The target is the small subunit of exodeoxyribonuclease 7 from a bacterium of the Terrabacteria group. Its binding site spans two helices and the loop between them, and combines nonpolar side chains with acidic and other polar ones.

Target sequence: MVSEPTFEQARDELAEIVAKLEAGGLTLEESLALWNRGEEAAQVCTAWLENAQAVLDAAAEDSDDEDATSQAGDSTQE

Starting design, a three-helix minibinder of 79 residues: RRRSRRLQVARFRIVFRLMIEPLIRLAGTLSPSTVRELRRWALRKARATREEYGEDGAELVGDYRRLAARILRILRAKQ

Predicted complex (target, then binder):
Amino acid sequence: MVSEPTFEQARDELAEIVAKLEAGGLTLEESLALWNRGEEAAQVCTAWLENAQAVLDAAAEDSDDEDATSQAGDSTQE
Amino acid sequence: RRRSRRLQVARFRIVFRLMIEPLIRLAGTLSPSTVRELRRWALRKARATREEYGEDGAELVGDYRRLAARILRILRAKQ
């Protein structure tokens, strides 16, 4: 069973994948496998952000504030 | 949803831009037959992107098509 990746883990994997591609010395097959891993990691990051966005969208329908800190001309309006 | 699909595409386009240069450099070192395989792979990625994301993926589809075109230029230079 594969661990559920966190946003941080997927982001770190993207950085690692890019670094490996930049270093070179890979076969075509290895490079394309890394490309696919990069795509998968990016999808994980995006899925996490989509879940967070859905929560924000639901909160926005309950109020017009994008952040729940404050309203009406204060630094808490966001 | 369209918005979340657009976020998925936008995120990968950033990663795509980082990964494309090393891939192009690799293509320059490969045999013509292997470069042809790489071009076919890029075109398959464009089709898969269209199938998965529809119109929301159109920019990424274009990125893969441009990648395929760059690979074709490399192939021609080797002949």
């Amino acid at each position: 069973m594969v661990s559920e990746p966190t946003f941080e883990q997927a982001r770190d994997e993207l950085a690692e994948i890019v670094a490996k591609l930049e270093a070179g010395g890979l076969t075509l097959e290895e490079s394309l496998a890394l490309w696919n891993r990069g795509e998968e990691a990016a999808q994980v990051c995006t899925a996490w952000l989509e879940n967070a966005q859905a929560v924000l969208d639901a909160a926005a329908e309950d109020s017009d504030d994008e952040d729940a800190t404050s309203q009406a001309g204060d630094s808490t309006q966001e | 949803r369209r918005r979340s699909r657009r976020l998925q595409v936008a995120r990968f386009r950033i990663v795509f831009r980082l990964m494309i240069e090393p891939l192009i450099r690799l293509a320059g070192t490969l045999s013509p037959s292997t470069v042809r395989e790489l071009r076919r792979w890029a075109l398959r990625k464009a089709r898969a992107t269209r199938e998965e994301y529809g119109e929301d993926g159109a920019e990424l589809v274009g990125d893969y098509r441009r990648l395929a075109a760059r690979i074709l230029r490399i192939l021609r230079a080797k002949q």

Nothing was measured in the laboratory: all structures and outcomes are computed. Each variant is made from the best design so far and compared with it.

L30F alters the loop after the binder's first helix, where Leu30 only grazes target Leu28. Judged against the starting design, the variant's predicted hold on the target is firmer. Phe30 rests against target Thr27 and Leu28, probably because the larger ring reaches surface that leucine cannot. Binder Leu26 also gains target Leu21 and Gly24, and binder Val15 gains target Ala42, while binder Leu18 eases away from target Val18. L30F is carried forward.

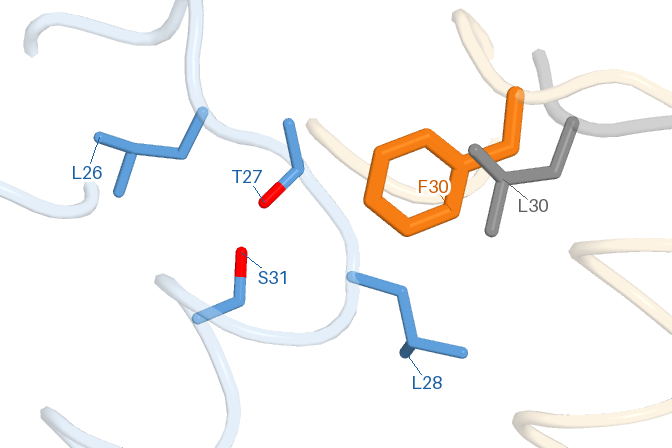
L30F beside target Leu26, Thr27, Leu28 and Ser31, with the old side chain gray, the new one orange and target residues blue. Only one of the repeated predictions is pictured each time, with dashes for its possible hydrogen bonds; some don't hold up in repeat predictions, and the text doesn't count them.

T34D replaces Thr34 in binder helix 2, which lies against target Leu28. In the modelled complex, this is an affinity-enhancing substitution. Asp34 meets the same leucine, so the contacts do not explain the gain, though a negative charge may suit the beginning of this arginine-rich helix. T34D is retained alongside L30F.

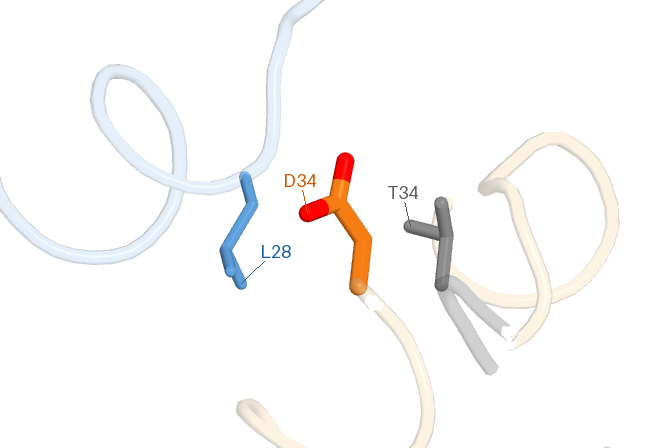
T34D beside target Leu28.

E37M changes Glu37, one turn further along binder helix 2 and also in contact with target Leu28. Compared with the best design so far, the variant shows essentially no change in predicted affinity. Met37 only brushes the leucine, suggesting that little of its nonpolar surface is buried. Glu37 stays.

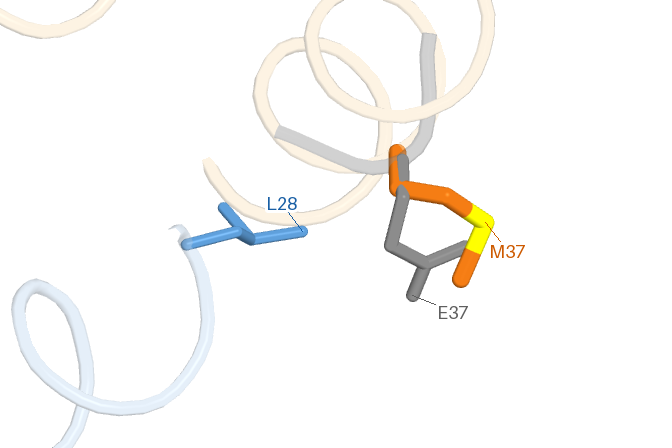
E37M with target Leu28.

F16M exchanges Phe16 in binder helix 1, which sits against target Trp35, for a flexible side chain. The computed result is about level with the best design so far. Met16 still meets the tryptophan, although the hydrogen bond from binder Tyr64 to target Trp35 is lost. An aromatic ring appears dispensable at position 16, but the substitution is not adopted.

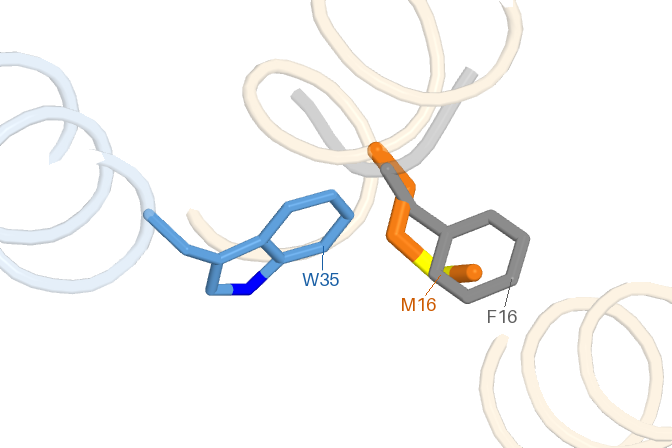
F16M next to target Trp35.

L26K places a charge at the end of binder helix 1, where Leu26 nestles among the target's Leu21, Gly24 and Leu26. According to the prediction, it makes the binder far worse at holding the target. Lys26 keeps the glycine contact and loses both leucines. A charged side chain is probably a poor cover for this nonpolar patch, and the binder keeps Leu26.

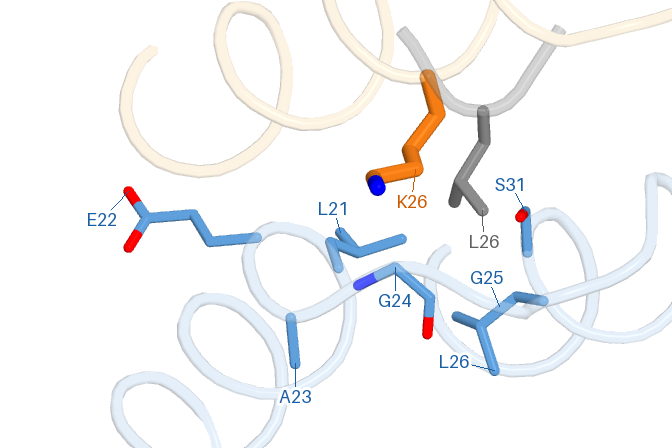
L26K among target residues Leu21 through Leu26 and Ser31.

F30L returns leucine to the binder loop, where Phe30 lies over target Thr27 and Leu28. The expected consequence for complex formation is a loss. Leu30 only skims target Leu26 and Leu28, and binder Leu26 loses target Leu21 and Gly24. This mirrors L30F and suggests that the ring both makes its own contacts and helps seat the neighboring helix end. Phe30 is kept.

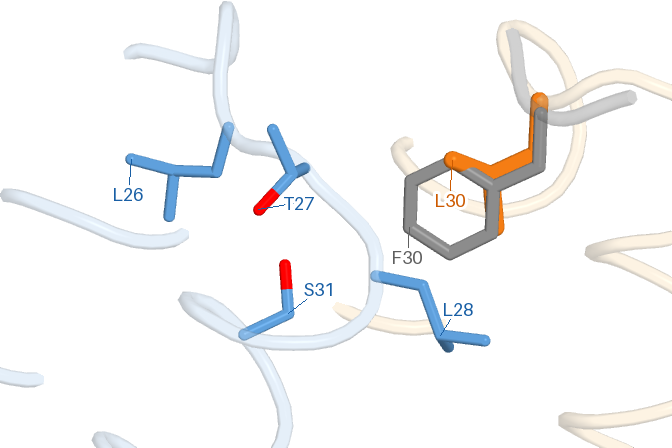
F30L with target Leu26, Thr27, Leu28 and Ser31.

R2T changes Arg2, at the start of binder helix 1, which has no persistent contact with the target. The variant's predicted hold is neither firmer nor looser. Thr2 likewise finds no partner, so the position probably lies too far from the interface to matter. Arg2 remains.

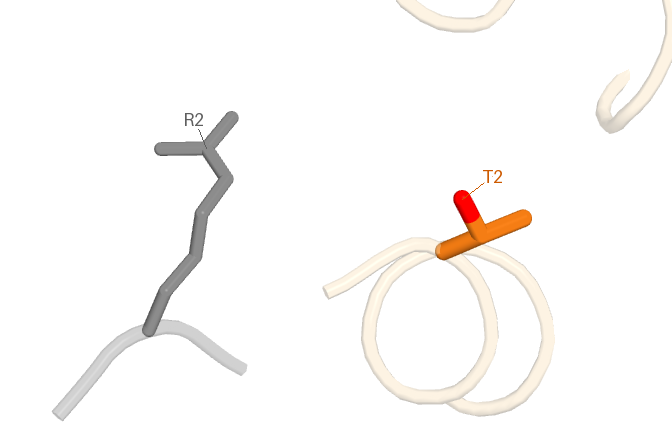
R2T, with the old binder overlaid on the new pose and no target residue near enough to draw.

L26V shortens binder Leu26, which contacts the target's Leu21, Gly24 and Leu26, while keeping it nonpolar. The substitution is computed to reduce affinity and is set aside. Val26 reaches only target Leu21, and binder Phe12 also loses target Gln43. Together with L26K, this suggests that the position needs the reach of leucine as well as its hydrophobicity.

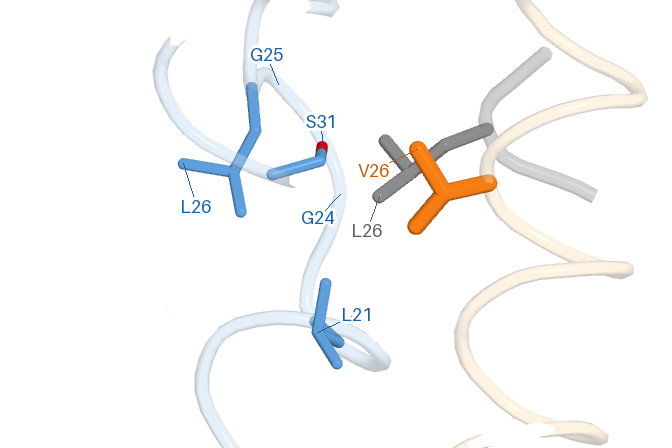
L26V among target Leu21, Gly24, Gly25, Leu26 and Ser31.

I20A trims Ile20 in binder helix 1, which makes only glancing contact with target Trp35. The resulting binder shows no appreciable change in predicted affinity. Ala20 is similarly marginal to the tryptophan, so the extra bulk of isoleucine seems to add little to the interface. The substitution is not carried forward.

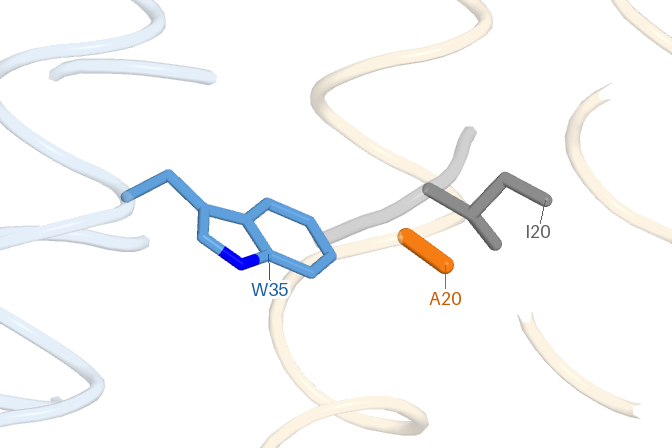
I20A near target Trp35.

K45Y replaces Lys45 in binder helix 2, which forms a salt bridge with target Glu39. Modelled binding regresses from the best design so far. Tyr45 instead hydrogen-bonds to target Asn36, and other contacts shift: target Gln43 passes from binder Phe12 to binder Arg11, binder Val15 trades target Leu14 for Trp35, and binder Tyr64 loses its hydrogen bond to that tryptophan. The new interactions apparently do not make up for the lost charge pair and the rearrangement. Lys45 stays.

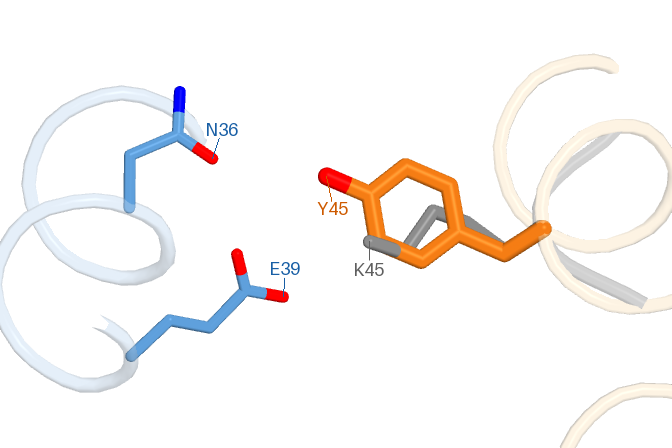
K45Y with target Asn36 and Glu39, the old binder overlaid on the new pose.

M19T alters Met19 of binder helix 1, which spans both target helices by touching Leu21, Trp35 and Gly38. The prediction is that the binder becomes much worse at holding the target. Thr19 still meets target Leu21 and Trp35 but no longer reaches Gly38. A short, branched, polar residue probably leaves this central nonpolar space underfilled. Met19 is retained.

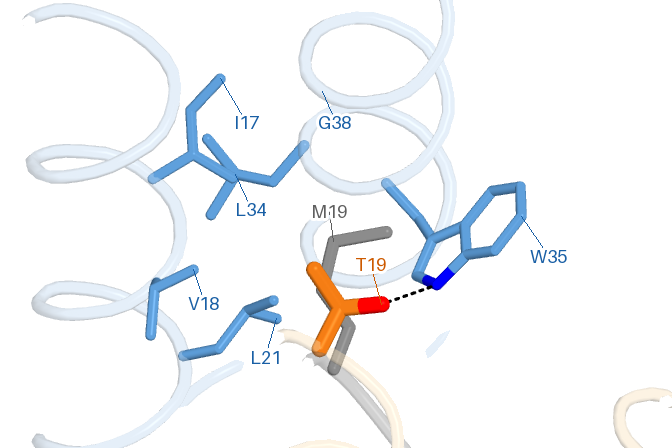
M19T among target Ile17, Val18, Leu21, Leu34, Trp35 and Gly38.

L18I swaps Leu18 in binder helix 1, lightly touching target Leu14 and Val18, for its isomer. The computed effect on complex formation is a loss. Ile18 keeps only a faint contact with target Val18. Branching nearer the backbone may fit less well here, although such light contacts explain the result only in part. Leu18 remains.

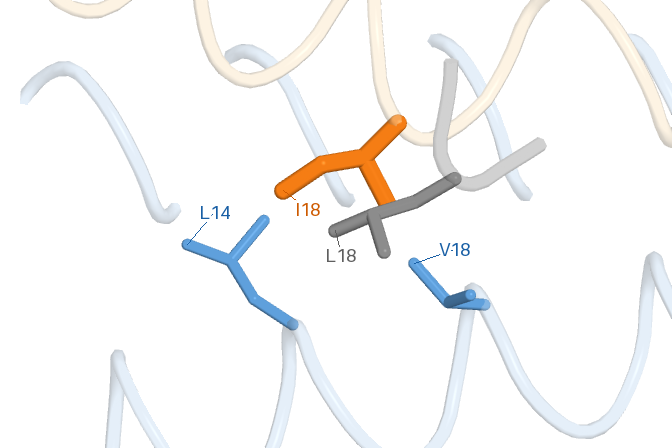
L18I beside target Leu14 and Val18.

R11V puts a small nonpolar residue in place of Arg11 in binder helix 1, which now leans on target Thr46. Against the best design so far, the predicted hold is far firmer. Val11 settles on target Ala42, binder Leu7 gains target Leu49, and binder Gln8 gains target Gln43 and a hydrogen bond to target Thr46. A compact side chain probably suits the small alanine and lets the helices lie together better than a long, charged one does. R11V joins L30F and T34D.

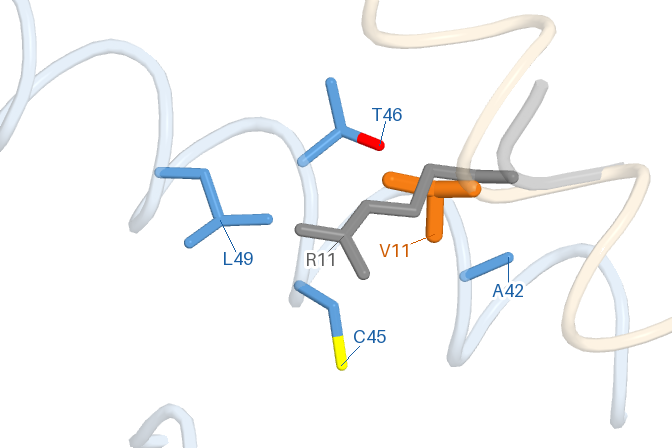
R11V facing target Ala42, Cys45, Thr46 and Leu49.

S4K lengthens Ser4, early in binder helix 1, which scarcely reaches target Glu50. In the modelled complex, the substitution is affinity-neutral. Lys4 lies along target Thr46 and Glu50 without forming a salt bridge, and these peripheral contacts may be too exposed to contribute much. Ser4 stays.

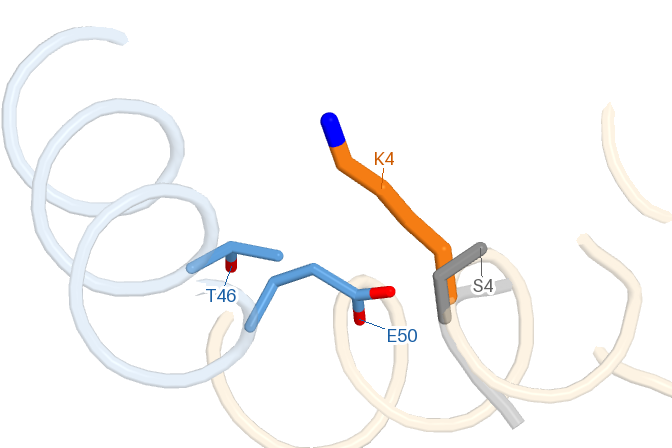
S4K near target Thr46 and Glu50.

R3A truncates Arg3 in binder helix 1, now salt-bridged to target Asp57. The binder carrying it shows about the same predicted affinity. Ala3 has no lasting target contact, which suggests that the bridge is worth little, as is common for charge pairs surrounded by water. Arg3 is left in place.

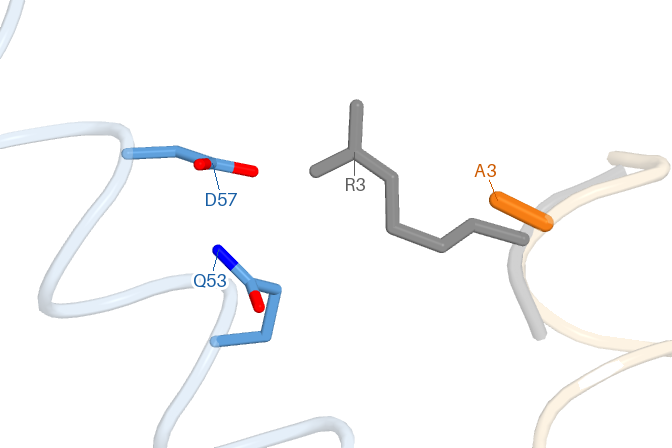
R3A with target Gln53 and Asp57.

F12Y adds a hydroxyl to Phe12 in binder helix 1, whose ring covers target Glu39, Ala42 and Gln43. Computed binding is effectively unchanged from the best design so far. Tyr12 preserves those contacts and hydrogen-bonds to target Gln43, a bond that may merely replace those made with water. Phe12 is kept.

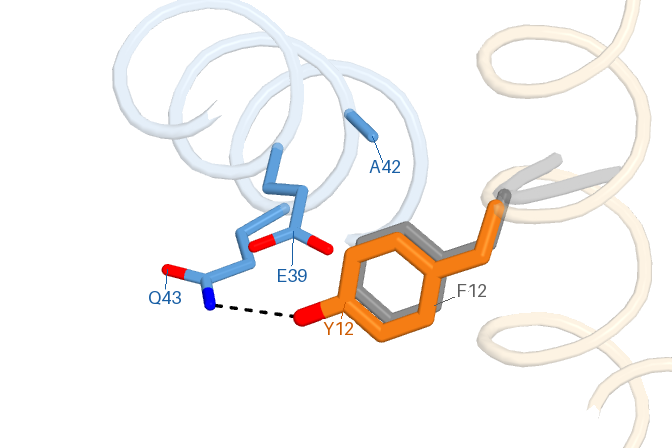
F12Y facing target Glu39, Ala42 and Gln43.

L38A cuts back Leu38 in binder helix 2, which abuts target Leu28. According to the prediction, the binder is no better or worse at holding the target. Ala38 hardly reaches that leucine, and binder Leu18 loses target Leu14. Binder Phe30, Asp34 and Glu37 may cover target Leu28 well enough on their own. The substitution is not adopted.

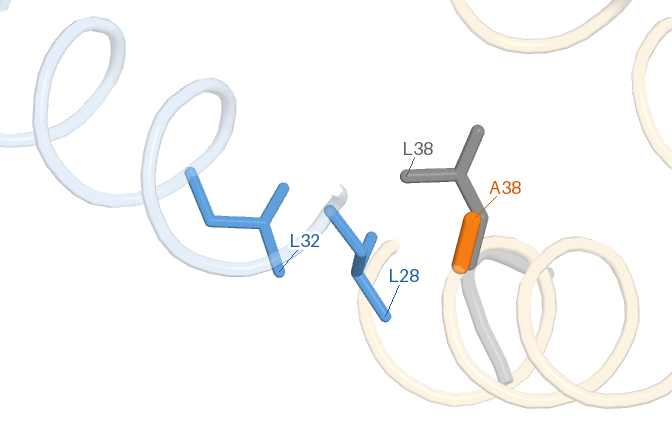
L38A beside target Leu28 and Leu32.

F16Y adds a hydroxyl to binder Phe16, the helix 1 ring resting on target Trp35. It is expected to make no real difference to complex formation. Tyr16 maintains the contact, while binder Leu18 loses target Leu14. As with F16M, this side of the tryptophan seems to accept different large side chains. Phe16 remains.

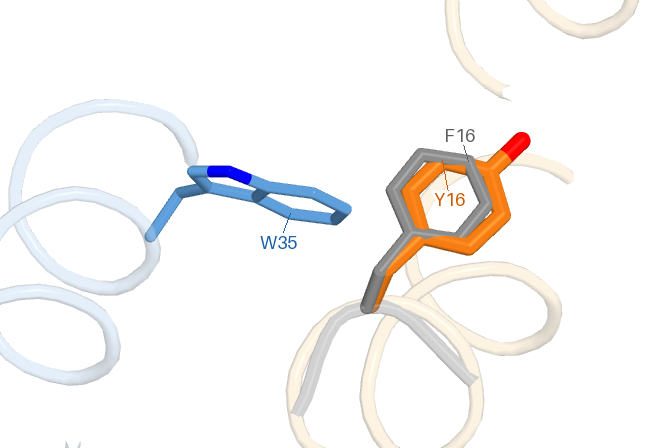
F16Y next to target Trp35.

E37M is tested again, now in the binder containing Val11, where Glu37 still lies against target Leu28. The predicted hold is neither firmer nor looser than that of the best design so far. Met37 makes fuller contact with the leucine this time, so the two tests together suggest that extra nonpolar surface here adds little. Glu37 is retained.

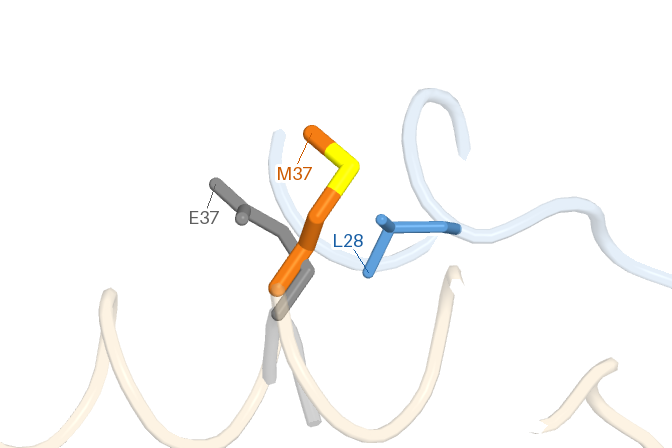
E37M in the Val11 background, with target Leu28.

The best design overall is L30F+T34D+R11V. It is predicted to bind far better than the starting design, and its interface is modelled with confidence.

Final sequence: RRRSRRLQVAVFRIVFRLMIEPLIRLAGTFSPSDVRELRRWALRKARATREEYGEDGAELVGDYRRLAARILRILRAKQ

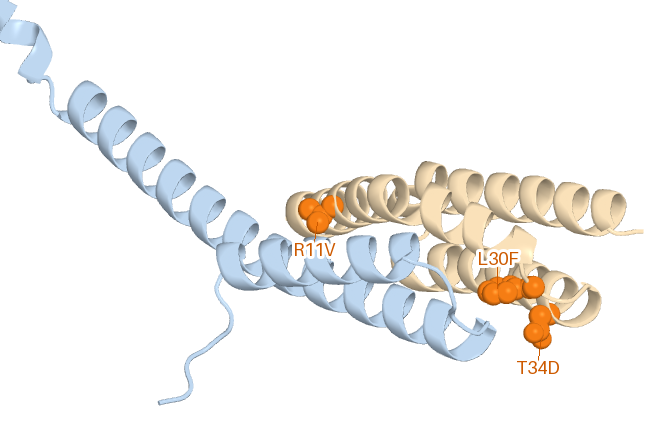
The whole final complex, with the target pale blue, the binder pale orange and the side chains of L30F+T34D+R11V as orange spheres.

The predictions favor a binder that lays a well-fitted nonpolar face along the target's two helices and onto the connecting loop. At binder position 11, opposite target Ala42, compact valine is strongly preferred to arginine. Position 19 calls for a long nonpolar side chain such as methionine between target Leu21, Trp35 and Gly38. Near the loop, the favored binder residues are leucine at 26, against target Leu21, Gly24 and Leu26, and phenylalanine at 30, over target Thr27 and Leu28. Lysine at binder position 45, paired with target Glu39, is also favored, as are aspartate at 34 and leucine at 18, the last two for less evident reasons.

The changes to avoid, on these predictions, are a short polar residue at binder position 19, charge or reduced length at 26, leucine in place of the ring at 30, isoleucine at 18 and tyrosine at 45. Binder positions 2, 3, 4, 12, 16, 20, 37 and 38 tolerate the substitutions tested without benefiting from them. Matching side-chain size and shape to the target's nonpolar surface is therefore expected to do more for affinity than adding polar contacts at its rim.